# Side-chain requirements of a minibinder against a PemK/MazF family toxin

A surface that mixes exposed hydrophobic side chains with charged ones poses a chemical problem: a partner must cover the former while compensating the latter for any water it displaces. The site examined here, on a type II toxin-antitoxin system PemK/MazF family toxin from Actinomycetes, set a tryptophan and several leucines among acidic and basic residues.

Target sequence: MRTPVRGEVYFVDLGAELGRKPFAVVSNNHRNRNLSTVLAVRITTTNRNTHIETVVPLGSDCGPLAGWVLCDDVEKLWRDELTAPAGALGPYTMAAVNAGLRAALAL

Starting minibinder, 87 residues: LVDSNQTPAQTFERVFKEALEAKGLGEIDSPEKAYKAFEALWDTFDKIAAEFEKMGLPPAAFAELREAMKKSRGIIIKKYKDEKAAQ

Modelled complex:
């Protein structure tokens, strides 16, 4: 199984009611290689057009992916449940995500 | 912790419910409570998995335990999202 890399997006099964949702890996790659879990943020397609730093729209640099990254909604997931690749966040979107994470964690 | 009359899924659901009740998490209506519920979720999984390992249970038992944990994870996410939306 390939090790997830920071910035990659995967569909993760959240059960029958929620279904599959896309998550972007945000944990550092050393952790991703060495622990059985990763930290990820959910991507949503719901209309939450707030102009706040923790809600980051996916830019054109994310290929076909659409929606918003919820930087304050960090989840721990098993690394091996990241089996359905959905693409990756581009560099401009990742820079905004980095800022959103700093804001969410008061860093 | 483990009752031989329960499946791995039943064991997880029972122990997790007990952990939530012990922490006063009958309602998950805040980010703080959601955080505590997720801590209990992972702690419950780790405790039961460690006991299964000591008992030498087969991979299928661990797989069922994980599926039960993932089901509970989804319920917490839905409940927290619904409570947050009601605010």
């Amino acid at each position: 199984m390939r090790t997830p890399v920071r910035g990659e997006v995967y569909f993760v099964d959240l059960g029958a009611e929620l279904g599959r949702k896309p998550f972007a890996v945000v944990s550092n790659n050393h952790r991703n290689r060495n622990l059985s879990t990763v930290l990820a943020v959910r991507i949503t397609t719901t209309n939450r057009n707030t102009h706040i730093e923790t809600v980051v729209p996916l830019g054109s640099d994310c290929g076909p992916l659409a929606g918003w990254v919820l930087c304050d909604d960090v989840e721990k997931l098993w690394r091996d449940e990241l089996t359905a690749p959905a693409g990756a966040l581009g560099p401009y979107t990742m820079a905004a995500v980095n800022a959103g994470l700093r804001a969410a964690l008061a860093l | 912790l483990v009752d031989s009359n329960q499946t791995p899924a039943q064991t997880f659901e029972r122990v997790f419910k007990e952990a939530l009740e012990a922490k006063g998490l009958g309602e998950i209506d805040s980010p703080e409570k959601a955080y505590k519920a997720f801590e209990a979720l992972w702690d419950t999984f780790d405790k039961i998995a460690a006991e299964f390992e000591k008992m030498g249970l087969p991979p299928a038992a661990f797989a069922e335990l994980r599926e039960a944990m993932k089901k509970s994870r989804g319920i917490i996410i839905k409940k927290y999202k619904d409570e947050k939306a009601a605010q």

All structures and binding outcomes were computed rather than measured. Each mutant was made from the best design so far, termed the incumbent, and compared with it.

## Binder contacts with target Trp78 and Glu81

The starting binder met the target through helices 2 and 3. The edit p.Phe45Glu replaced a helix 2 ring that lay against target Trp78, a strand residue. Much weaker binding was computed, and the starting design was kept. The mutant could not be placed reliably on the target, so its contacts were unknown. A carboxylate was probably costly to bury beside the indole.

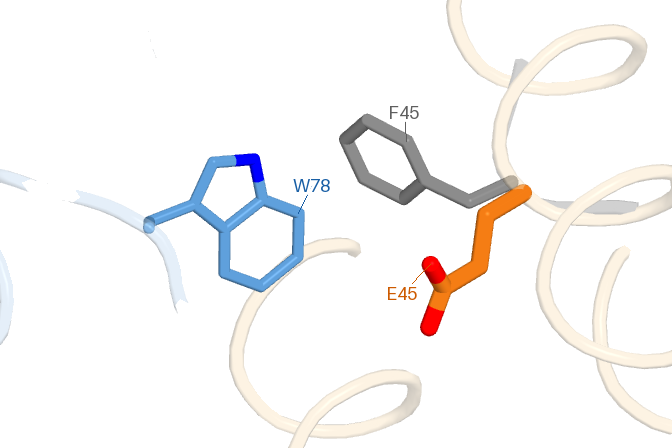
The edit p.Phe45Glu, laid onto the earlier design's pose beside target Trp78, with the old side chain gray, the new one orange and the target blue. Throughout, dashed lines are the polar contacts of just the one model drawn; the text follows the consensus of the predictions, so the two can differ.

In binder helix 3, p.Arg73Met replaced an arginine that formed a salt bridge with Glu81, in a target helix. This mutant looked like a large step backward in the prediction and was discarded. No dependable binding geometry emerged, plausibly because neutral methionine could not pair with the target carboxylate.

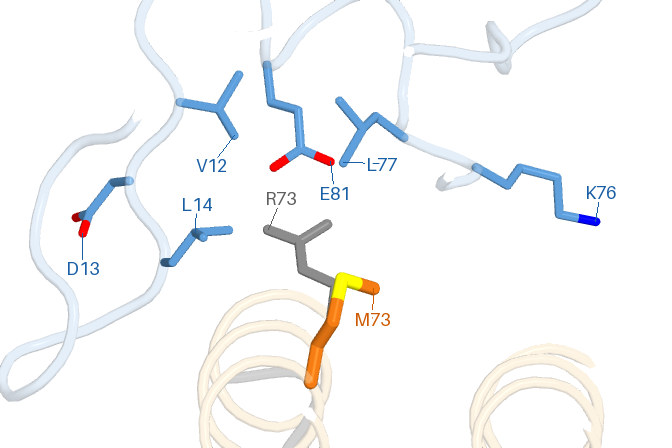
The edit p.Arg73Met, laid onto the earlier design's pose, with target residues including Lys76, Leu77 and Glu81.

## Binder helix 2 at target Glu75

The edit p.Phe38Lys changed a binder ring that rested on Glu75 of a target strand. In comparison with the incumbent, the mutant showed a large gain in predicted affinity, and the edit was carried forward. Binder Lys38 still lay against target Glu75 but now formed salt bridges with both it and target Asp73, while binder Tyr80 gained contact with Asp73. A flexible cation apparently suited this acidic patch much better than a nonpolar ring.

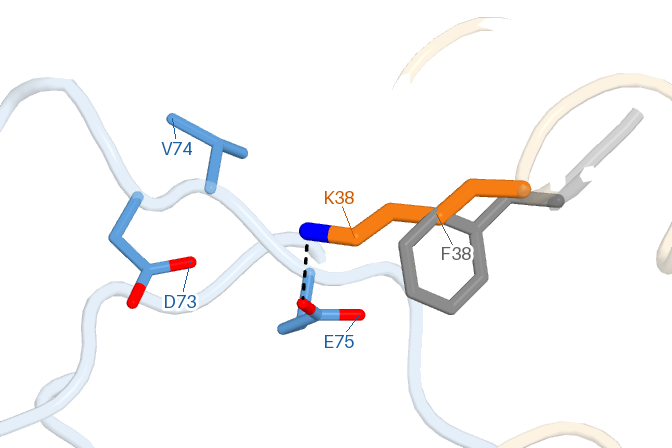
The edit p.Phe38Lys with target Asp73, Val74 and Glu75.

## Binder helix 3 at target Lys21 and Arg42

Binder Lys81 leaned on target Arg42, with its charge close to those of that arginine and target Lys21. In the p.Lys81Ala mutant, the modeled hold on the target was essentially unchanged, and the incumbent stood. Alanine only grazed Arg42, so relief from repulsion may have been offset by lost packing.

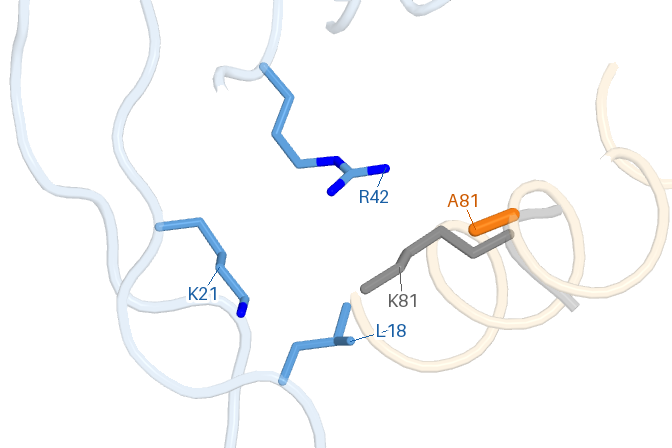
The edit p.Lys81Ala with target Leu18, Lys21 and Arg42.

The edit p.Lys81Leu put a larger hydrocarbon in place of the same lysine beside target Arg42. Predicted binding was on par with that of the incumbent, which was retained. Leucine kept the Arg42 contact, but binder Tyr80 lost its contact with target Asp73, perhaps cancelling any benefit of removing the charge.

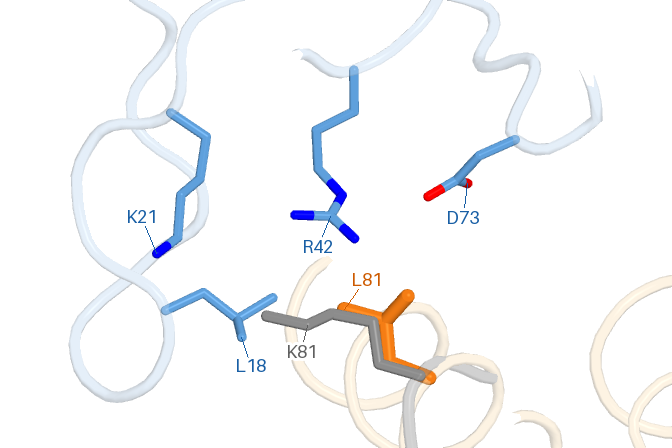
The edit p.Lys81Leu with target Leu18, Lys21, Arg42 and Asp73.

With p.Lys81Ile, the lysine facing those basic target residues gave way to a β-branched side chain. When this edit was modeled, the complex was stabilized, and the mutant became the incumbent. Binder Ile81 touched both target Arg42 and target Leu18, a loop residue that neither alanine nor leucine had engaged. Because all three edits removed the charge, the added packing was the likelier source of the advantage.

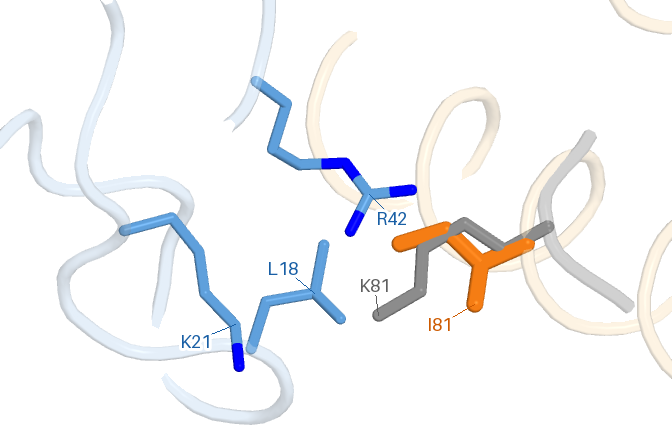
The edit p.Lys81Ile with target Leu18, Lys21 and Arg42.

## Target Trp78 and its acidic neighbors

The edit p.Phe45Tyr added a hydroxyl to the binder ring adjoining target Trp78. Computed binding was about the same, and phenylalanine stayed. Tyrosine preserved the contact, suggesting that the hydroxyl was accommodated but contributed little.

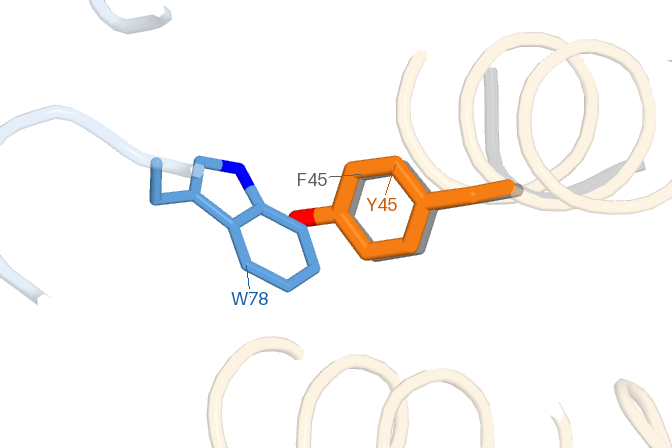
The edit p.Phe45Tyr beside target Trp78.

In binder helix 3, p.Arg66Lys altered a residue that lay along target Trp78 and paired with target Asp80. The predicted effect looked negligible, and the edit was not adopted. Lysine reproduced both interactions, and binder Lys70 additionally touched target Glu81. An aliphatic stem ending in either cationic group seemed sufficient here.

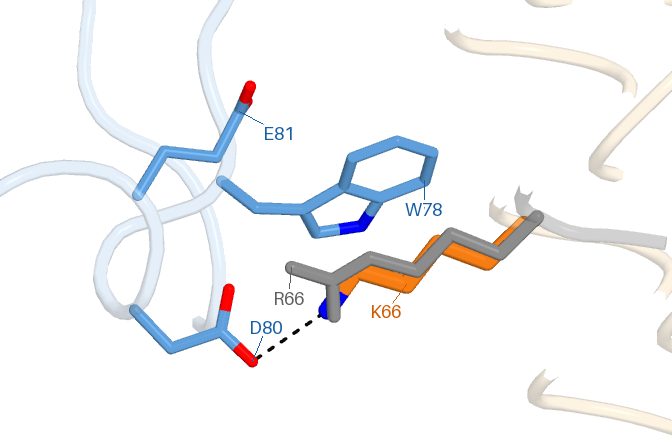
The edit p.Arg66Lys with target Trp78, Asp80 and Glu81.

The edit p.Arg73Lys made the same exchange at the binder arginine paired with target Glu81. Relative to the incumbent, the mutant showed a large loss of predicted affinity and was rejected. Binder Lys73 formed a hydrogen bond to the backbone of target Lys76 instead of the salt bridge. Together with the methionine result, this implied that the position needed arginine's reach or guanidinium geometry as well as its charge.

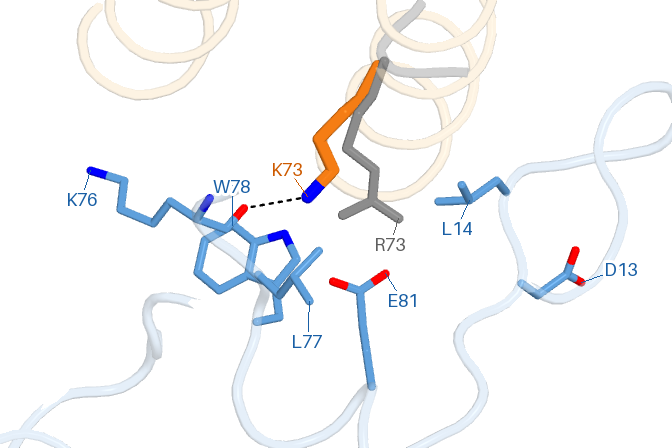
The edit p.Arg73Lys among target residues including Lys76, Trp78 and Glu81.

The edit p.Phe45Met substituted a flexible thioether for the binder ring on target Trp78. The binder's modeled hold was weaker, so the incumbent remained. Methionine still touched Trp78, and the contacts alone did not explain the decline.

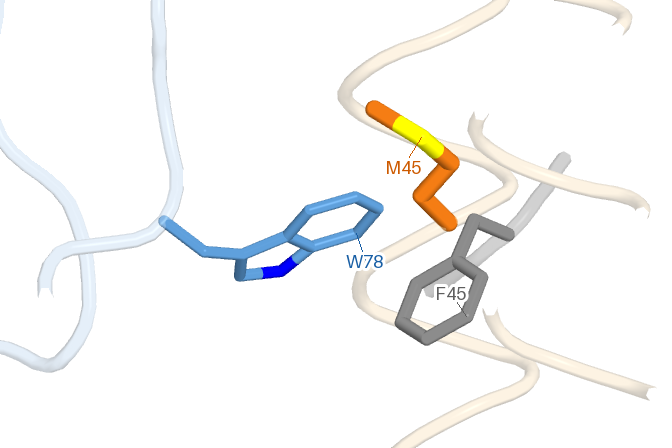
The edit p.Phe45Met beside target Trp78.

## The target loops bearing Asp72 and Leu18

In binder helix 2, p.Tyr35Lys replaced a tyrosine that had no consistent contact with the target. Predicted binding was better than that of the incumbent, and Lys35 joined Lys38 and Ile81 in the retained design. The new lysine donated a hydrogen bond to the backbone of target Asp72. Its charge may also have complemented this acidic loop, although no salt bridge was seen.

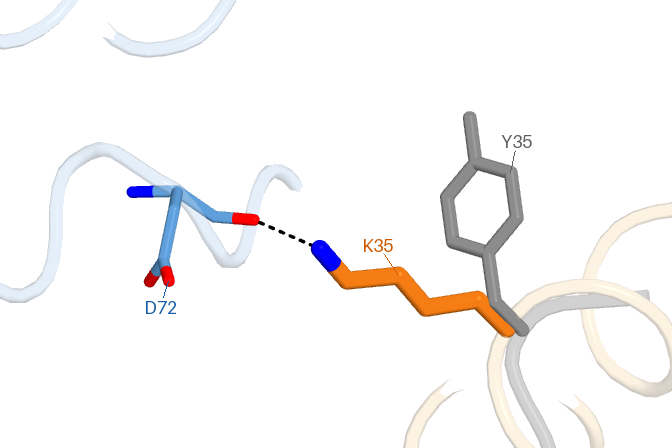
The edit p.Tyr35Lys beside target Asp72.

The edit p.Ile81Arg exchanged the binder isoleucine that spanned target Leu18 and Arg42. In the model the complex was destabilized, and isoleucine was kept. Arginine touched Arg42 but not Leu18, and brought positive charge back near target Lys21 and Arg42. Binder Lys35 also lost its hydrogen bond to target Asp72. Repulsion and the lost contacts probably both contributed.

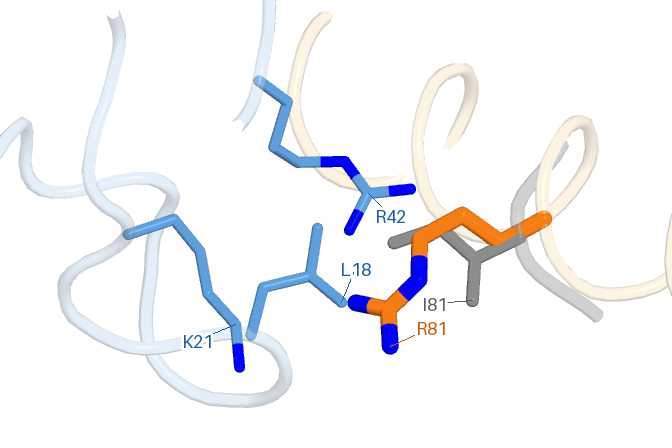
The edit p.Ile81Arg with target Leu18, Lys21 and Arg42.

## Binder helix 2 across the target strands

The edit p.Phe45His placed an imidazole where the binder's phenyl ring met target Trp78. Binding was computed to be largely unaltered, leaving the incumbent in place. Histidine maintained the contact, so a smaller, more polar ring appeared acceptable.

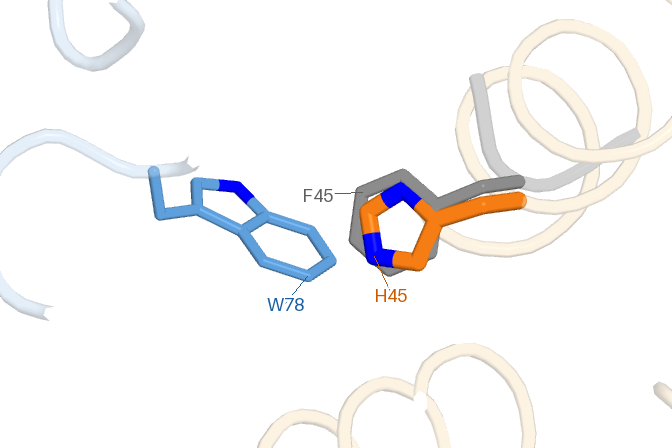
The edit p.Phe45His beside target Trp78.

The edit p.Trp42Glu removed a binder indole that covered target Thr37, Lys76 and Trp78. In the prediction this mutant looked like a step backward, and it was set aside. Glutamate merely brushed Lys76 and formed no salt bridge with it. The short, charged side chain presumably could not replace the broad surface of the indole.

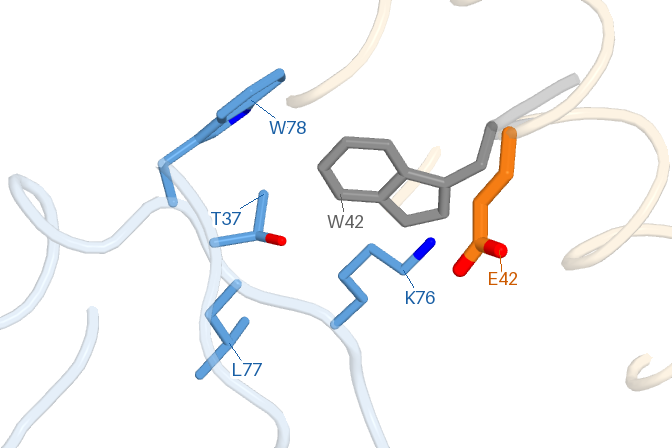
The edit p.Trp42Glu with target Thr37, Lys76, Leu77 and Trp78.

With p.Phe45Val, a small branched side chain replaced the binder ring against target Trp78. Compared with the incumbent, the mutant showed no appreciable change in predicted affinity and was not carried forward. Valine still reached Trp78, suggesting that aromaticity was dispensable here. The poorer result with methionine might therefore have reflected its shape or flexibility.

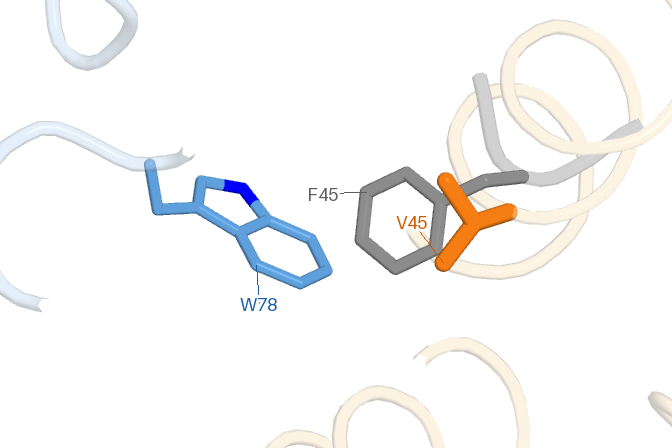
The edit p.Phe45Val beside target Trp78.

## Binder helix 3 at target Glu17 and Leu18

The edit p.Lys78Val shortened a binder side chain that lay across target Glu17 and Leu18 and, in the incumbent, formed a salt bridge with Glu17. The modeled hold on the target was far weaker, and lysine was retained. Valine kept only the Leu18 contact. Binder Ile77 and Ile81 both lost contact with target Leu18, and binder Lys35 lost its hydrogen bond to target Asp72, although binder Lys70 gained contact with target Glu81. These scattered changes suggested that binder Lys78 helped to seat helix 3 against the loop.

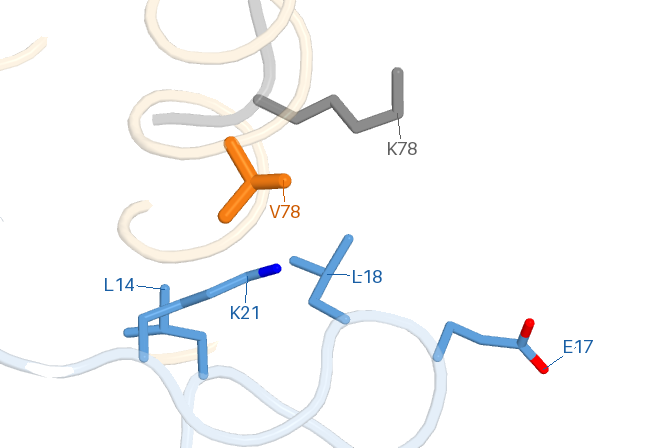
The edit p.Lys78Val with target Leu14, Glu17, Leu18 and Lys21.

## The interface as a whole

The best design carried p.Tyr35Lys, p.Phe38Lys and p.Lys81Ile. Its interface was modeled with confidence, and its predicted binding was far better than that of the starting design.

Final minibinder: LVDSNQTPAQTFERVFKEALEAKGLGEIDSPEKAKKAKEALWDTFDKIAAEFEKMGLPPAAFAELREAMKKSRGIIIKKYIDEKAAQ

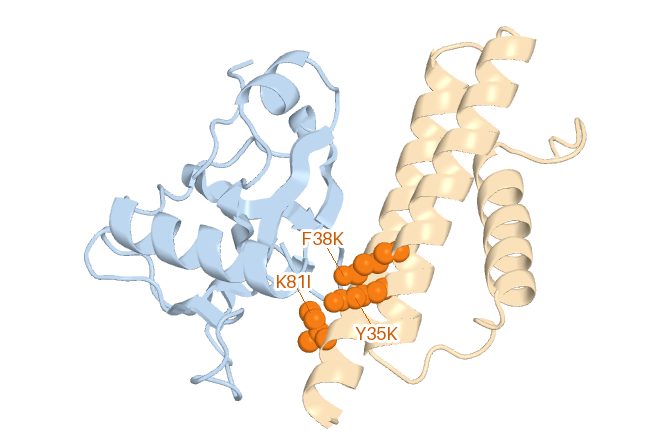
The whole final complex, with the target pale blue, the binder pale orange and the side chains that differ from the start as orange spheres.

The predictions favored binder cations directed at the target's acidic regions: Lys38 at Asp73 and Glu75, Lys35 at the backbone of Asp72, Lys78 at Glu17, and Arg73 at Glu81. Arginine and lysine served equally at binder position 66, opposite target Asp80. For packing, they favored a broad ring at binder position 42, over target Thr37, Lys76 and Trp78, and isoleucine at binder position 81, reaching target Leu18. Binder position 45 accepted phenylalanine, tyrosine, histidine or valine.

Several binder residues completed the modeled interface but were never varied. Met69 and Lys70 adjoined target Trp78, Ile77 touched target Leu14, Leu18 and Glu75, and Tyr80 rested on target Asp73. Binder Lys84 paired with target Asp72, and the backbone of binder Ala85 hydrogen-bonded to target Arg48.

On the binder, the predictions disfavored glutamate at positions 42 and 45, methionine at position 45, and arginine at position 81, beside the target's basic residues. They also weighed heavily against edits that gave up the salt bridges of binder Lys78 or Arg73, even when, at position 73, the positive charge was preserved.